A binder for this helix-turn-helix protein faces a mixed surface, where aromatic and aliphatic side chains lie among glutamates, lysines and other polar groups. The chemical problem is to cover the oily patches without stranding their polar neighbors away from water. The candidate here is a three-helix minibinder of 69 residues. All structures and binding effects are computed, and none has been checked by experiment.

Target sequence: MEEKLVFKKSFGKCLRQKRTESKLTLQQLGLKADLDDNYIGKIERGQKIPSVYIFTKLSESLDLNLQYFLHEVKEEMESELSSKKWQRLH

Starting binder: MSELQRQFRVSRGQSEAARRLIGPLLALVREWASDARRFLRSGREGSRERRRIERLLAAMEAILAAAED

Backbone model:
């Protein structure tokens, strides 16, 4: 369970980073991808993981490469788990 | 096979911690690949959407193939 929660949070954080790098608001990304901006917001907050159908729209709109994106998610998970360990020791 | 794909590899000597990081990623990729294959058999979407899913499926298959090594 902890790994799944960290995964969802890390996935959402990486998506937000790609969106902000593209200089798009949630509303602008929603219009570009033909998606509900509230739903995109839920993904970014780690509350939802998109289906493959939703992710294809996001990846096209943000010009994502799946392998690079998932690598970034893995790196973010590593960072998040290390940070939680540190916080628990203090 | 790219160097990037090797980052998803699950080998016999990997620690339990490394497997816990990769597990959720591979579970998602397996689920997405299954859904993508089902979508592509249905023929319901326009050709643009179909091409996007085909490209993603190819990437997913490469990730899953690398993970078996």
């Amino acid at each position: 369970m902890e790994e799944k929660l960290v995964f969802k949070k890390s996935f959402g954080k990486c998506l937000r980073q790609k969106r902000t790098e593209s200089k798009l608001t949630l509303q602008q990304l929603g219009l570009k991808a033909d998606l509900d901006d509230n739903y995109i917001g839920k993904i970014e907050r780690g509350q939802k993981i998109p289906s493959v159908y939703i992710f294809t729209k996001l990846s096209e709109s943000l010009d994502l490469n799946l392998q690079y994106f998932l690598h970034e998610v893995k790196e973010e998970m590593e960072s998040e788990l290390s940070s939680k360990k540190w916080q628990r020791l203090h | 096979m790219s160097e990037l794909q090797r980052q998803f590899r699950v080998s016999r000597g990997q620690s339990e911690a490394a497997r816990r990081l990769i597990g959720p990623l591979l579970a998602l990729v397996r689920e997405w690949a299954s859904d993508a294959r089902r979508f592509l058999r249905s023929g319901r979407e326009g050709s643009r959407e179909r091409r996007r899913i085909e490209r993603l499926l190819a990437a997913m298959e490469a990730i899953l193939a690398a993970a078996e090594d």

Each round makes substitutions in the working design, the best binder so far. Target residues are marked as such; all others belong to the binder.

## Round 1: Positions 7 and 18

Gln7 in helix 1 rests against target His71, while Ala18 in helix 2 has no lasting contact. Is it true that Gln7 to Phe and Ala18 to Glu would leave binding unaffected?

Prediction: Yes, essentially unaffected, so neither is kept. Phe7 reaches target Tyr68 as well as His71, but Leu4 loses that tyrosine. One contact may simply replace another.

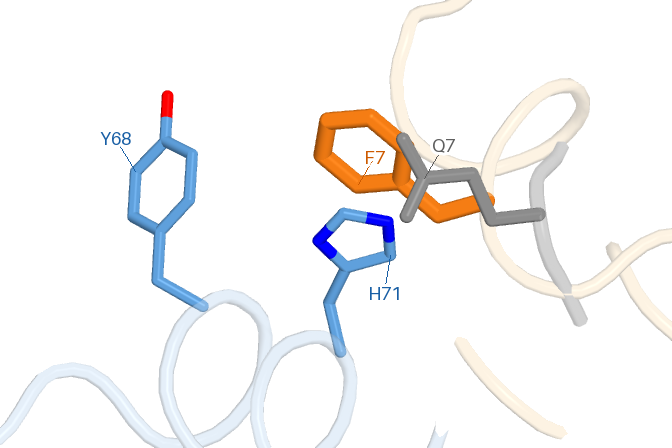
Gln7 to Phe beside target Tyr68 and His71, with the old side chain gray, the new one orange and target residues blue. Dashes in these pictures mark polar contacts in a single prediction; the discussion ignores those that don't recur across predictions.

## Round 2: Positions 4 and 5

In helix 1, Leu4 lies against target Gln67, Tyr68 and His71, and Gln5 grazes target Gln67. Is binding impaired by Leu4 to Ile and Gln5 to Leu?

Prediction: Not at all; it is enhanced, and this becomes the working design. Ile4 keeps the same partners, while Leu5 settles against target Gln67, which also gains a hydrogen bond from the Ala59 backbone. A closer fit around that glutamine may explain the gain, though neither substitution is tested alone.

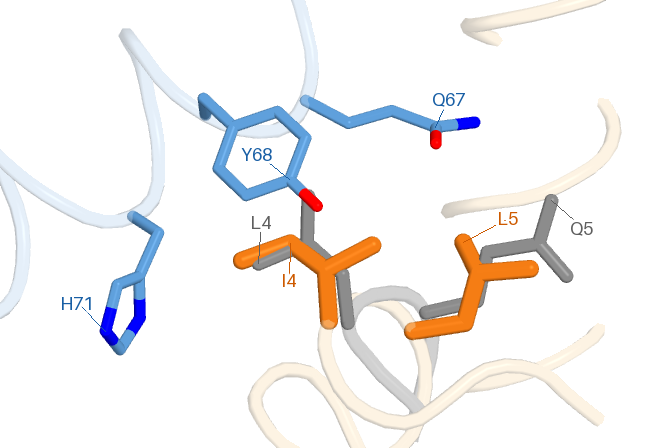
Leu4 to Ile and Gln5 to Leu with target Gln67, Tyr68 and His71.

## Round 3: Positions 29 and 55

Val29 in helix 2 brushes target Leu70; Arg55 in helix 3 has no regular partner. Do Val29 to Pro and Arg55 to Val weaken or strengthen binding?

Prediction: They weaken it and are dropped. Pro29 meets target Leu70, but Pro24 loses target Lys4 and Phe7. Proline cannot donate a backbone hydrogen bond, so placing one here may distort the helix.

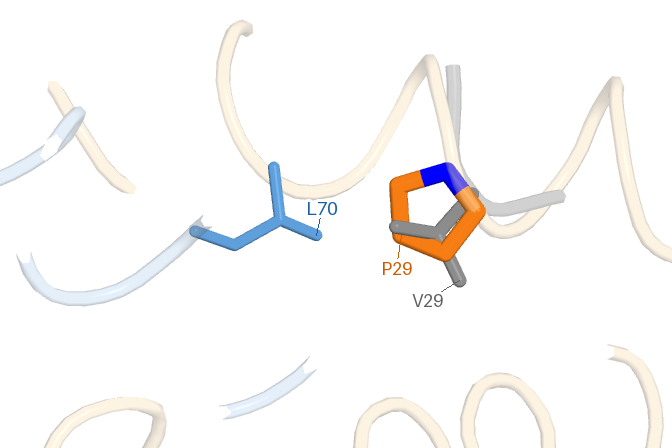
Val29 to Pro beside target Leu70.

## Round 4: Positions 8 and 20

Phe8 in helix 1 covers target Leu70 and His71, and Arg20 in helix 2 forms a salt bridge with target Glu3. Might a variant with Phe8 to Leu and Arg20 to Asp bind more poorly?

Prediction: Yes, far poorer binding is expected, and the working design stands. Neither new residue holds a contact, and Ile4 and Leu5 also lose packing. Leucine probably lacks the ring's reach, while aspartate cannot pair with a glutamate.

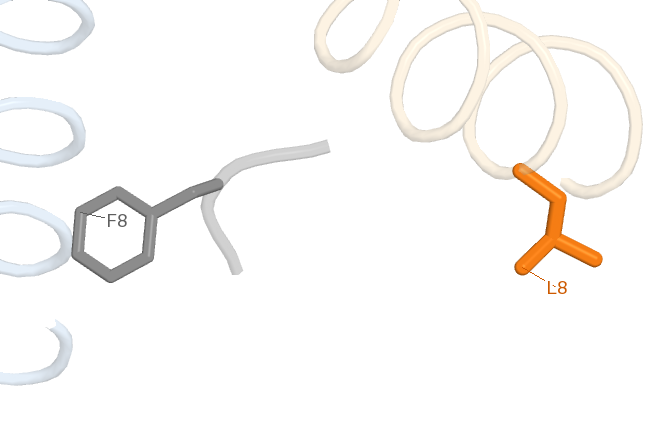
Phe8 to Leu, with the old binder overlaid on the new pose.

## Round 5: Positions 7 and 25

Gln7 touches target His71, and Leu25 in helix 2 sits against target Phe7 and Leu70. Does the binder bind better with Gln7 to Asn and Leu25 to Lys?

Prediction: No, much worse, so both are discarded. The shorter Asn7 loses its contact, Lys25 retains only target Leu70, and Ile4 loses all its partners. A charge on a hydrophobic patch and a loosened helix 1 could both contribute.

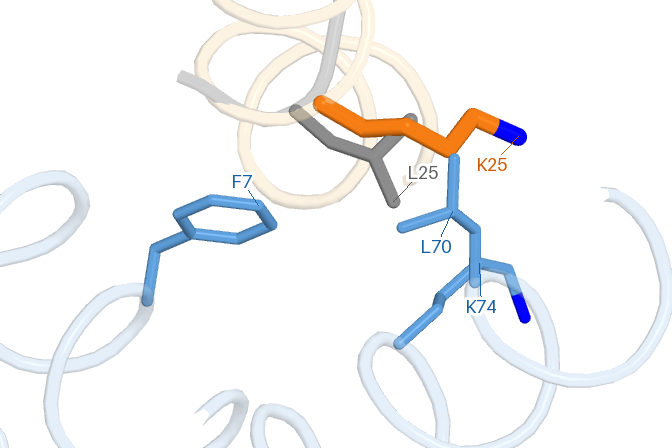
Leu25 to Lys with target Phe7, Leu70 and Lys74.

## Round 6: Positions 56 and 63

In helix 3, Leu56 contacts target Phe55, Thr56 and Leu66, while Ile63 contacts target Leu66 and Gln67. Should Leu56 to Met with Ile63 to Ala be avoided?

Prediction: Yes, binding drops. Met56 loses target Thr56, and Ala63 only skims target Gln67. Gln7 gains hydrogen bonds to the target backbone, but these apparently do not make up for thinner packing.

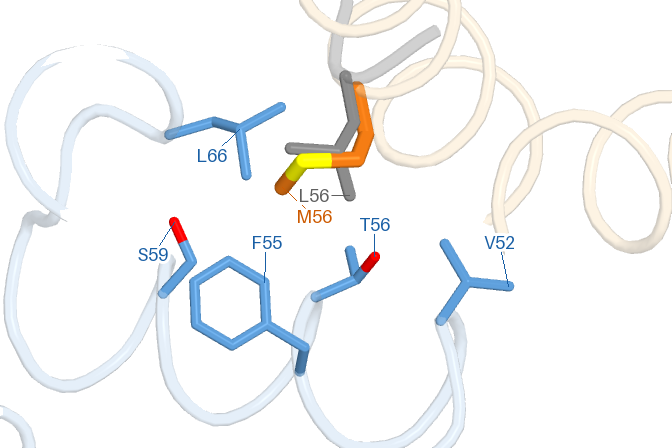
Leu56 to Met near target Phe55, Thr56 and Leu66.

## Round 7: Positions 35 and 60

The backbone of Asp35 in helix 2 hydrogen-bonds to target Tyr53, and Met60 in helix 3 leans on target Leu66. Is it true that Asp35 to Val and Met60 to Phe would leave binding unaffected?

Prediction: No, binding would drop sharply, and neither is kept. Both new side chains reach target Val52, but the bond to target Tyr53 disappears, as does the one from Ala59 to target Gln67. The added hydrophobic bulk may disturb the fit of these polar groups.

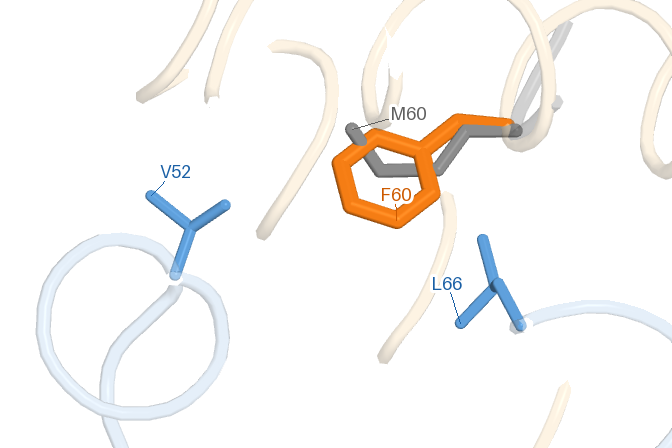
Met60 to Phe beside target Val52 and Leu66.

## Round 8: Positions 49 and 62

In helix 3, Glu49 just reaches target Thr56, and Ala62 grazes target Gln67. Is binding impaired by Glu49 to Asn and Ala62 to Tyr?

Prediction: Yes, impaired, so the pair is set aside. Asn49 brushes target Tyr53, and Tyr62 gains no firm contact despite its size. Elsewhere some contacts form, but Asp35 loses its hydrogen bond and Phe8 leaves target His71, so the cost may be indirect.

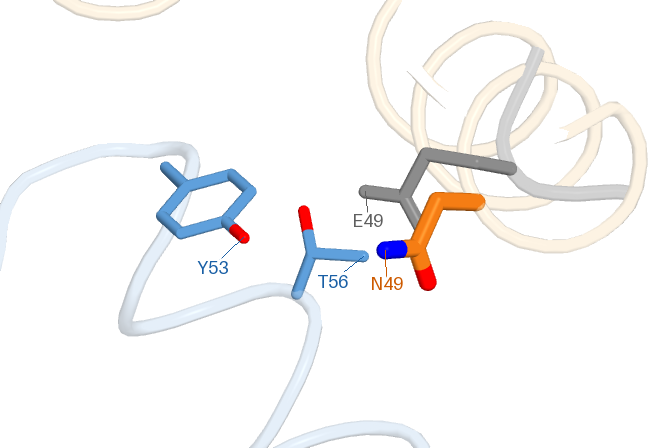
Glu49 to Asn with target Tyr53 and Thr56.

## Round 9: Positions 20 and 21

Arg20 pairs with target Glu3, and its neighbor Leu21 lies against target Lys74, Met77, Glu78 and Leu81. Do Arg20 to His and Leu21 to Trp weaken or strengthen binding?

Prediction: Neither; it is steady, and the working design stays. His20 hydrogen-bonds to target Glu3 and takes over the contact with target Leu81, while Trp21 hydrogen-bonds to target Glu78. These interactions plausibly offset the lost salt bridge.

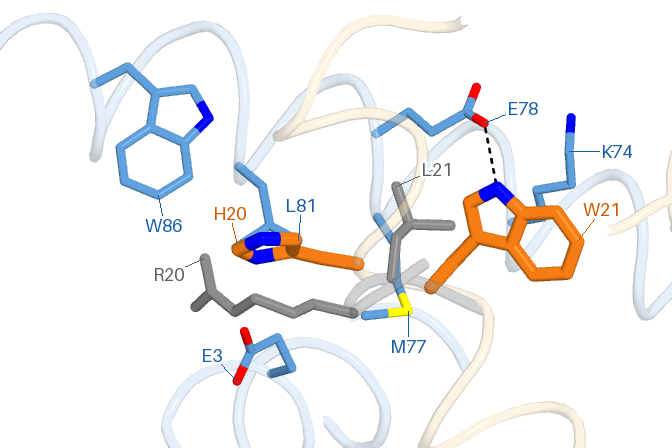
Arg20 to His and Leu21 to Trp near target Glu3, Lys74, Met77, Glu78 and Leu81.

## Round 10: Positions 39, 45 and 56

Phe39 in helix 2 touches target Tyr53, loop residue Glu45 has no lasting contact, and Leu56 meets target Phe55, Thr56 and Leu66. Might a variant with Phe39 to Leu, Glu45 to Leu and Leu56 to His bind more poorly?

Prediction: No; it should bind better, and all three enter the working design. Leu39 and Leu45 both lie against target Tyr53, which now hydrogen-bonds to Glu49 instead of Asp35. His56 keeps target Leu66 and hydrogen-bonds to target Thr56. Covering the tyrosine ring while satisfying nearby hydroxyls probably helps, though the credit cannot be divided.

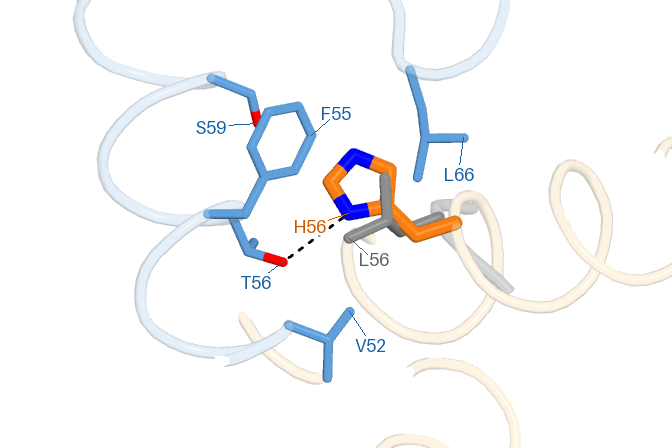
Leu56 to His near target Phe55, Thr56 and Leu66.

## Round 11: Positions 8, 24 and 52

Phe8 covers target Leu70 and His71, and Pro24 in helix 2 meets target Glu3, Lys4 and Phe7. Arg52 in helix 3 touches target Thr56 and forms a salt bridge with target Glu60. Does the binder bind better with Phe8 to Tyr, Pro24 to Asp and Arg52 to Lys?

Prediction: No, worse, and none is kept. Tyr8 hardly reaches target Leu70, Asp24 retains only target Phe7, and Lys52 keeps the packing without the salt bridge. The added hydroxyl may fit poorly, and aspartate may be repelled by target Glu3.

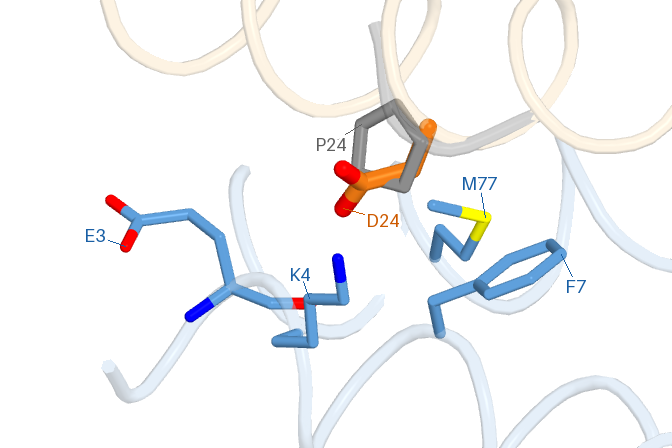
Pro24 to Asp with target Glu3, Lys4, Phe7 and Met77.

## Round 12: Positions 16, 18 and 28

In helix 2, Glu16 and Ala18 lack regular partners, while Leu28 nestles against target Phe7, Phe11 and Ile49. Should the combination of Glu16 to Pro, Ala18 to Gln and Leu28 to Gln be avoided?

Prediction: Not necessarily; it is neutral, though not adopted. Gln28 still touches target Phe7 and Ile49, perhaps through its methylene groups. Leu25, Trp32 and Leu39 lose some packing, so the contacts do not fully explain the tolerance.

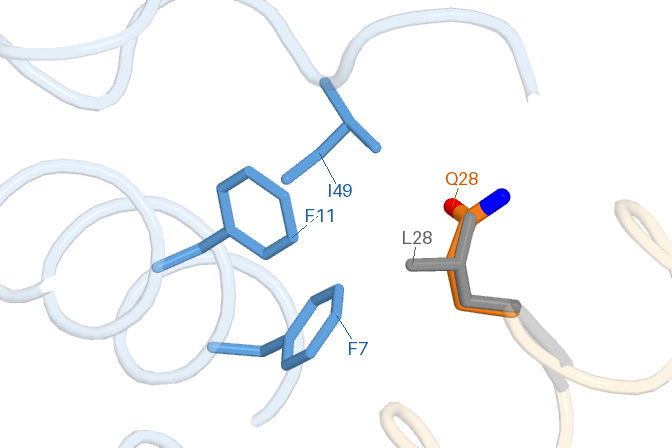
Leu28 to Gln with target Phe7, Phe11 and Ile49.

## Round 13: Positions 20 and 49

Arg20 pairs with target Glu3, and Glu49 hydrogen-bonds to target Tyr53. Is it true that Arg20 to Lys and Glu49 to Trp would leave binding unaffected?

Prediction: Yes, essentially unaffected, and the working design stands. Trp49 spreads across target Tyr53, Thr56 and Lys57 without the hydrogen bond. Lys20 touches target Glu3 without a salt bridge, and Arg48 loses its bridge to target Glu60. Broader packing may balance the polar losses.

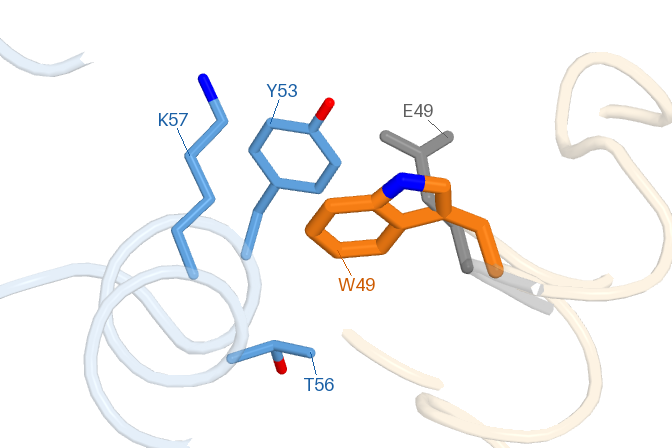
Glu49 to Trp with target Tyr53, Thr56 and Lys57.

## Round 14: Positions 14, 24 and 52

Loop residue Gln14 has no lasting contact, Pro24 meets target Glu3, Lys4 and Phe7, and Arg52 pairs with target Glu60. Is binding impaired by Gln14 to Arg, Pro24 to Ala and Arg52 to Gln?

Prediction: No, it is preserved, but nothing is carried forward. Ala24 keeps only target Glu3, and Gln52 hydrogen-bonds to target Glu60. Arg14 forms a salt bridge with target Glu78 but approaches the positive target Lys74. Gains and losses appear to cancel.

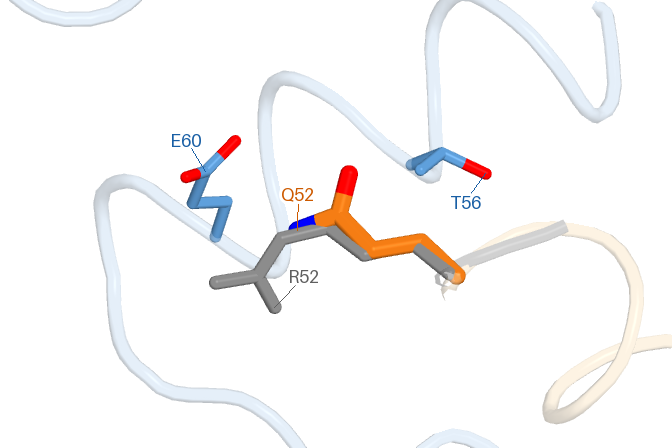
Arg52 to Gln beside target Thr56 and Glu60.

## Round 15: Positions 28 and 32

Leu28 contacts target Phe7, Phe11 and Ile49. One turn along helix 2, Trp32 touches target Phe11, Ser51, Val52, Phe55 and Leu66 and hydrogen-bonds to the backbone of target Pro50. Do Leu28 to Met and Trp32 to Met weaken or strengthen binding?

Prediction: They weaken it and are dropped. Met28 lies against target Lys4 and Phe7, while Met32 merely grazes target Val52 and Leu66. Losing the indole's broad face and hydrogen bond is a likely cause, although Met28 may share the blame.

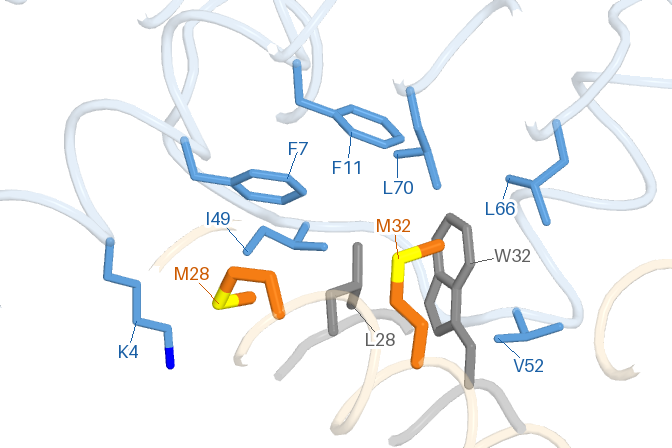
Leu28 to Met and Trp32 to Met near target Phe7, Phe11, Ile49, Val52 and Leu66.

## Round 16: Positions 14 and 58

Neither Gln14 in the loop nor Ala58 in helix 3 stays in contact with the target. Might a variant with Gln14 to Arg and Ala58 to Arg bind more poorly?

Prediction: No; binding should be similar, and neither is adopted. Arg14 again approaches target Lys74, now without a salt bridge, and Arg58 finds no partner. Both charges probably remain largely in water.

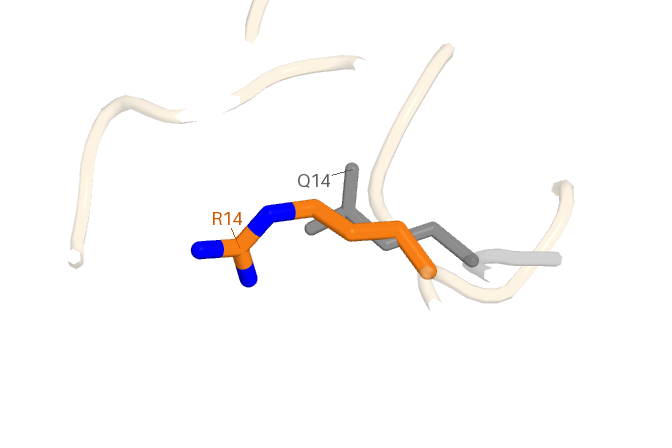
Gln14 to Arg, with no target residue near enough to show.

## Round 17: Positions 21, 25 and 59

Leu21 touches target Met77, Glu78 and Leu81, and Leu25 touches target Phe7, Leu70 and Lys74. In helix 3, the Ala59 backbone hydrogen-bonds to target Gln67. Does the binder bind better with Leu21 to Met, Leu25 to Phe and Ala59 to Ser?

Prediction: No, worse, so the working design stays. Ser59 preserves the bond, but Met21 loses target Met77, and Phe25 trades target Leu70 for Val73 and Met77. Leu28 also leaves target Phe11, suggesting that helix 2 sits less snugly.

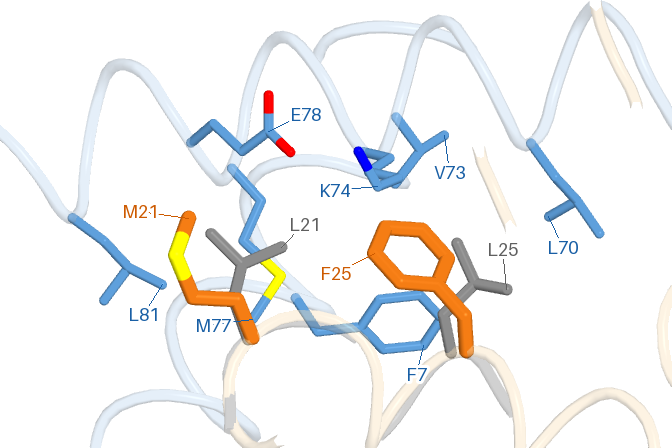
Leu21 to Met and Leu25 to Phe near target Phe7, Leu70, Val73, Met77 and Leu81.

## Round 18: Positions 5, 39 and 52

Leu5 now only brushes target Gln67, Leu39 rests on target Tyr53, and Arg52 engages target Thr56 and Glu60. Should the combination of Leu5 to Glu, Leu39 to Phe and Arg52 to Gln be avoided?

Prediction: Yes, binding drops. Glu5 remains marginal and Phe39 adds target Val52, but Gln52 only touches target Glu60, and Ala59 loses its hydrogen bond. Gln52 is tolerated in round 14, where it hydrogen-bonds, so the missing polar interactions may matter here.

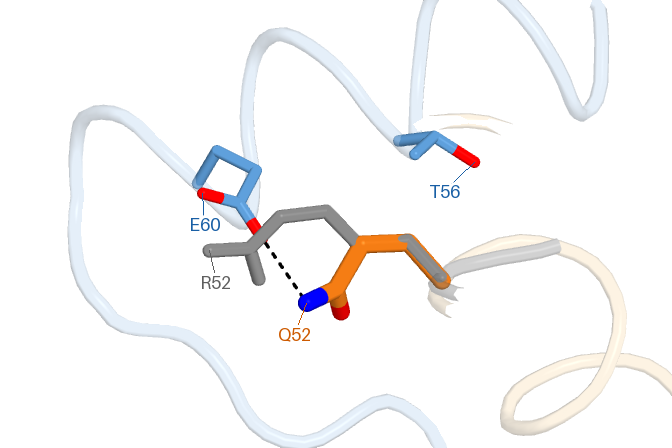
Arg52 to Gln with target Thr56 and Glu60.

## What this target wants

The best design comes from round 10 and is predicted to bind far better than the start. It carries Leu4 to Ile, Gln5 to Leu, Phe39 to Leu, Glu45 to Leu and Leu56 to His.

Final binder: MSEILRQFRVSRGQSEAARRLIGPLLALVREWASDARRLLRSGRLGSRERRRIERHLAAMEAILAAAED

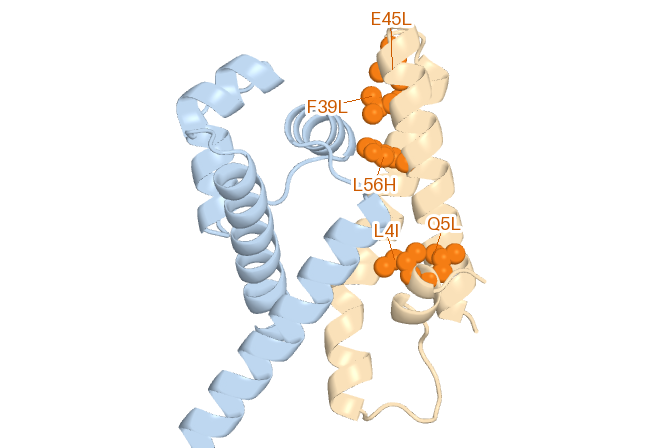
The final complex, with the target pale blue, the binder pale orange and side chains that differ from the start as orange spheres.

The predictions favor a closely fitted hydrophobic center: Ile4 and Phe8 around target His71, Leu25 on target Phe7 and Leu70, and the large Trp32 ring against target Phe11, Val52 and Phe55. They also favor aliphatic side chains at 39 and 45 around target Tyr53, a hydrogen-bonding residue at 56 for target Thr56, and polar partners at 20 and 52 for target Glu3 and Glu60. Ala59 and Ile63 complete the fit at target Gln67.

Because substitutions come in groups, individual preferences remain inferences. Positions 14, 18 and 58 appear permissive. The predictions disfavor combinations that replace Phe8 or Trp32, put charge or extra bulk at 25, place aspartate at 20 or 24, introduce proline at 29, shrink Ile63, or pair Val35 with Phe60.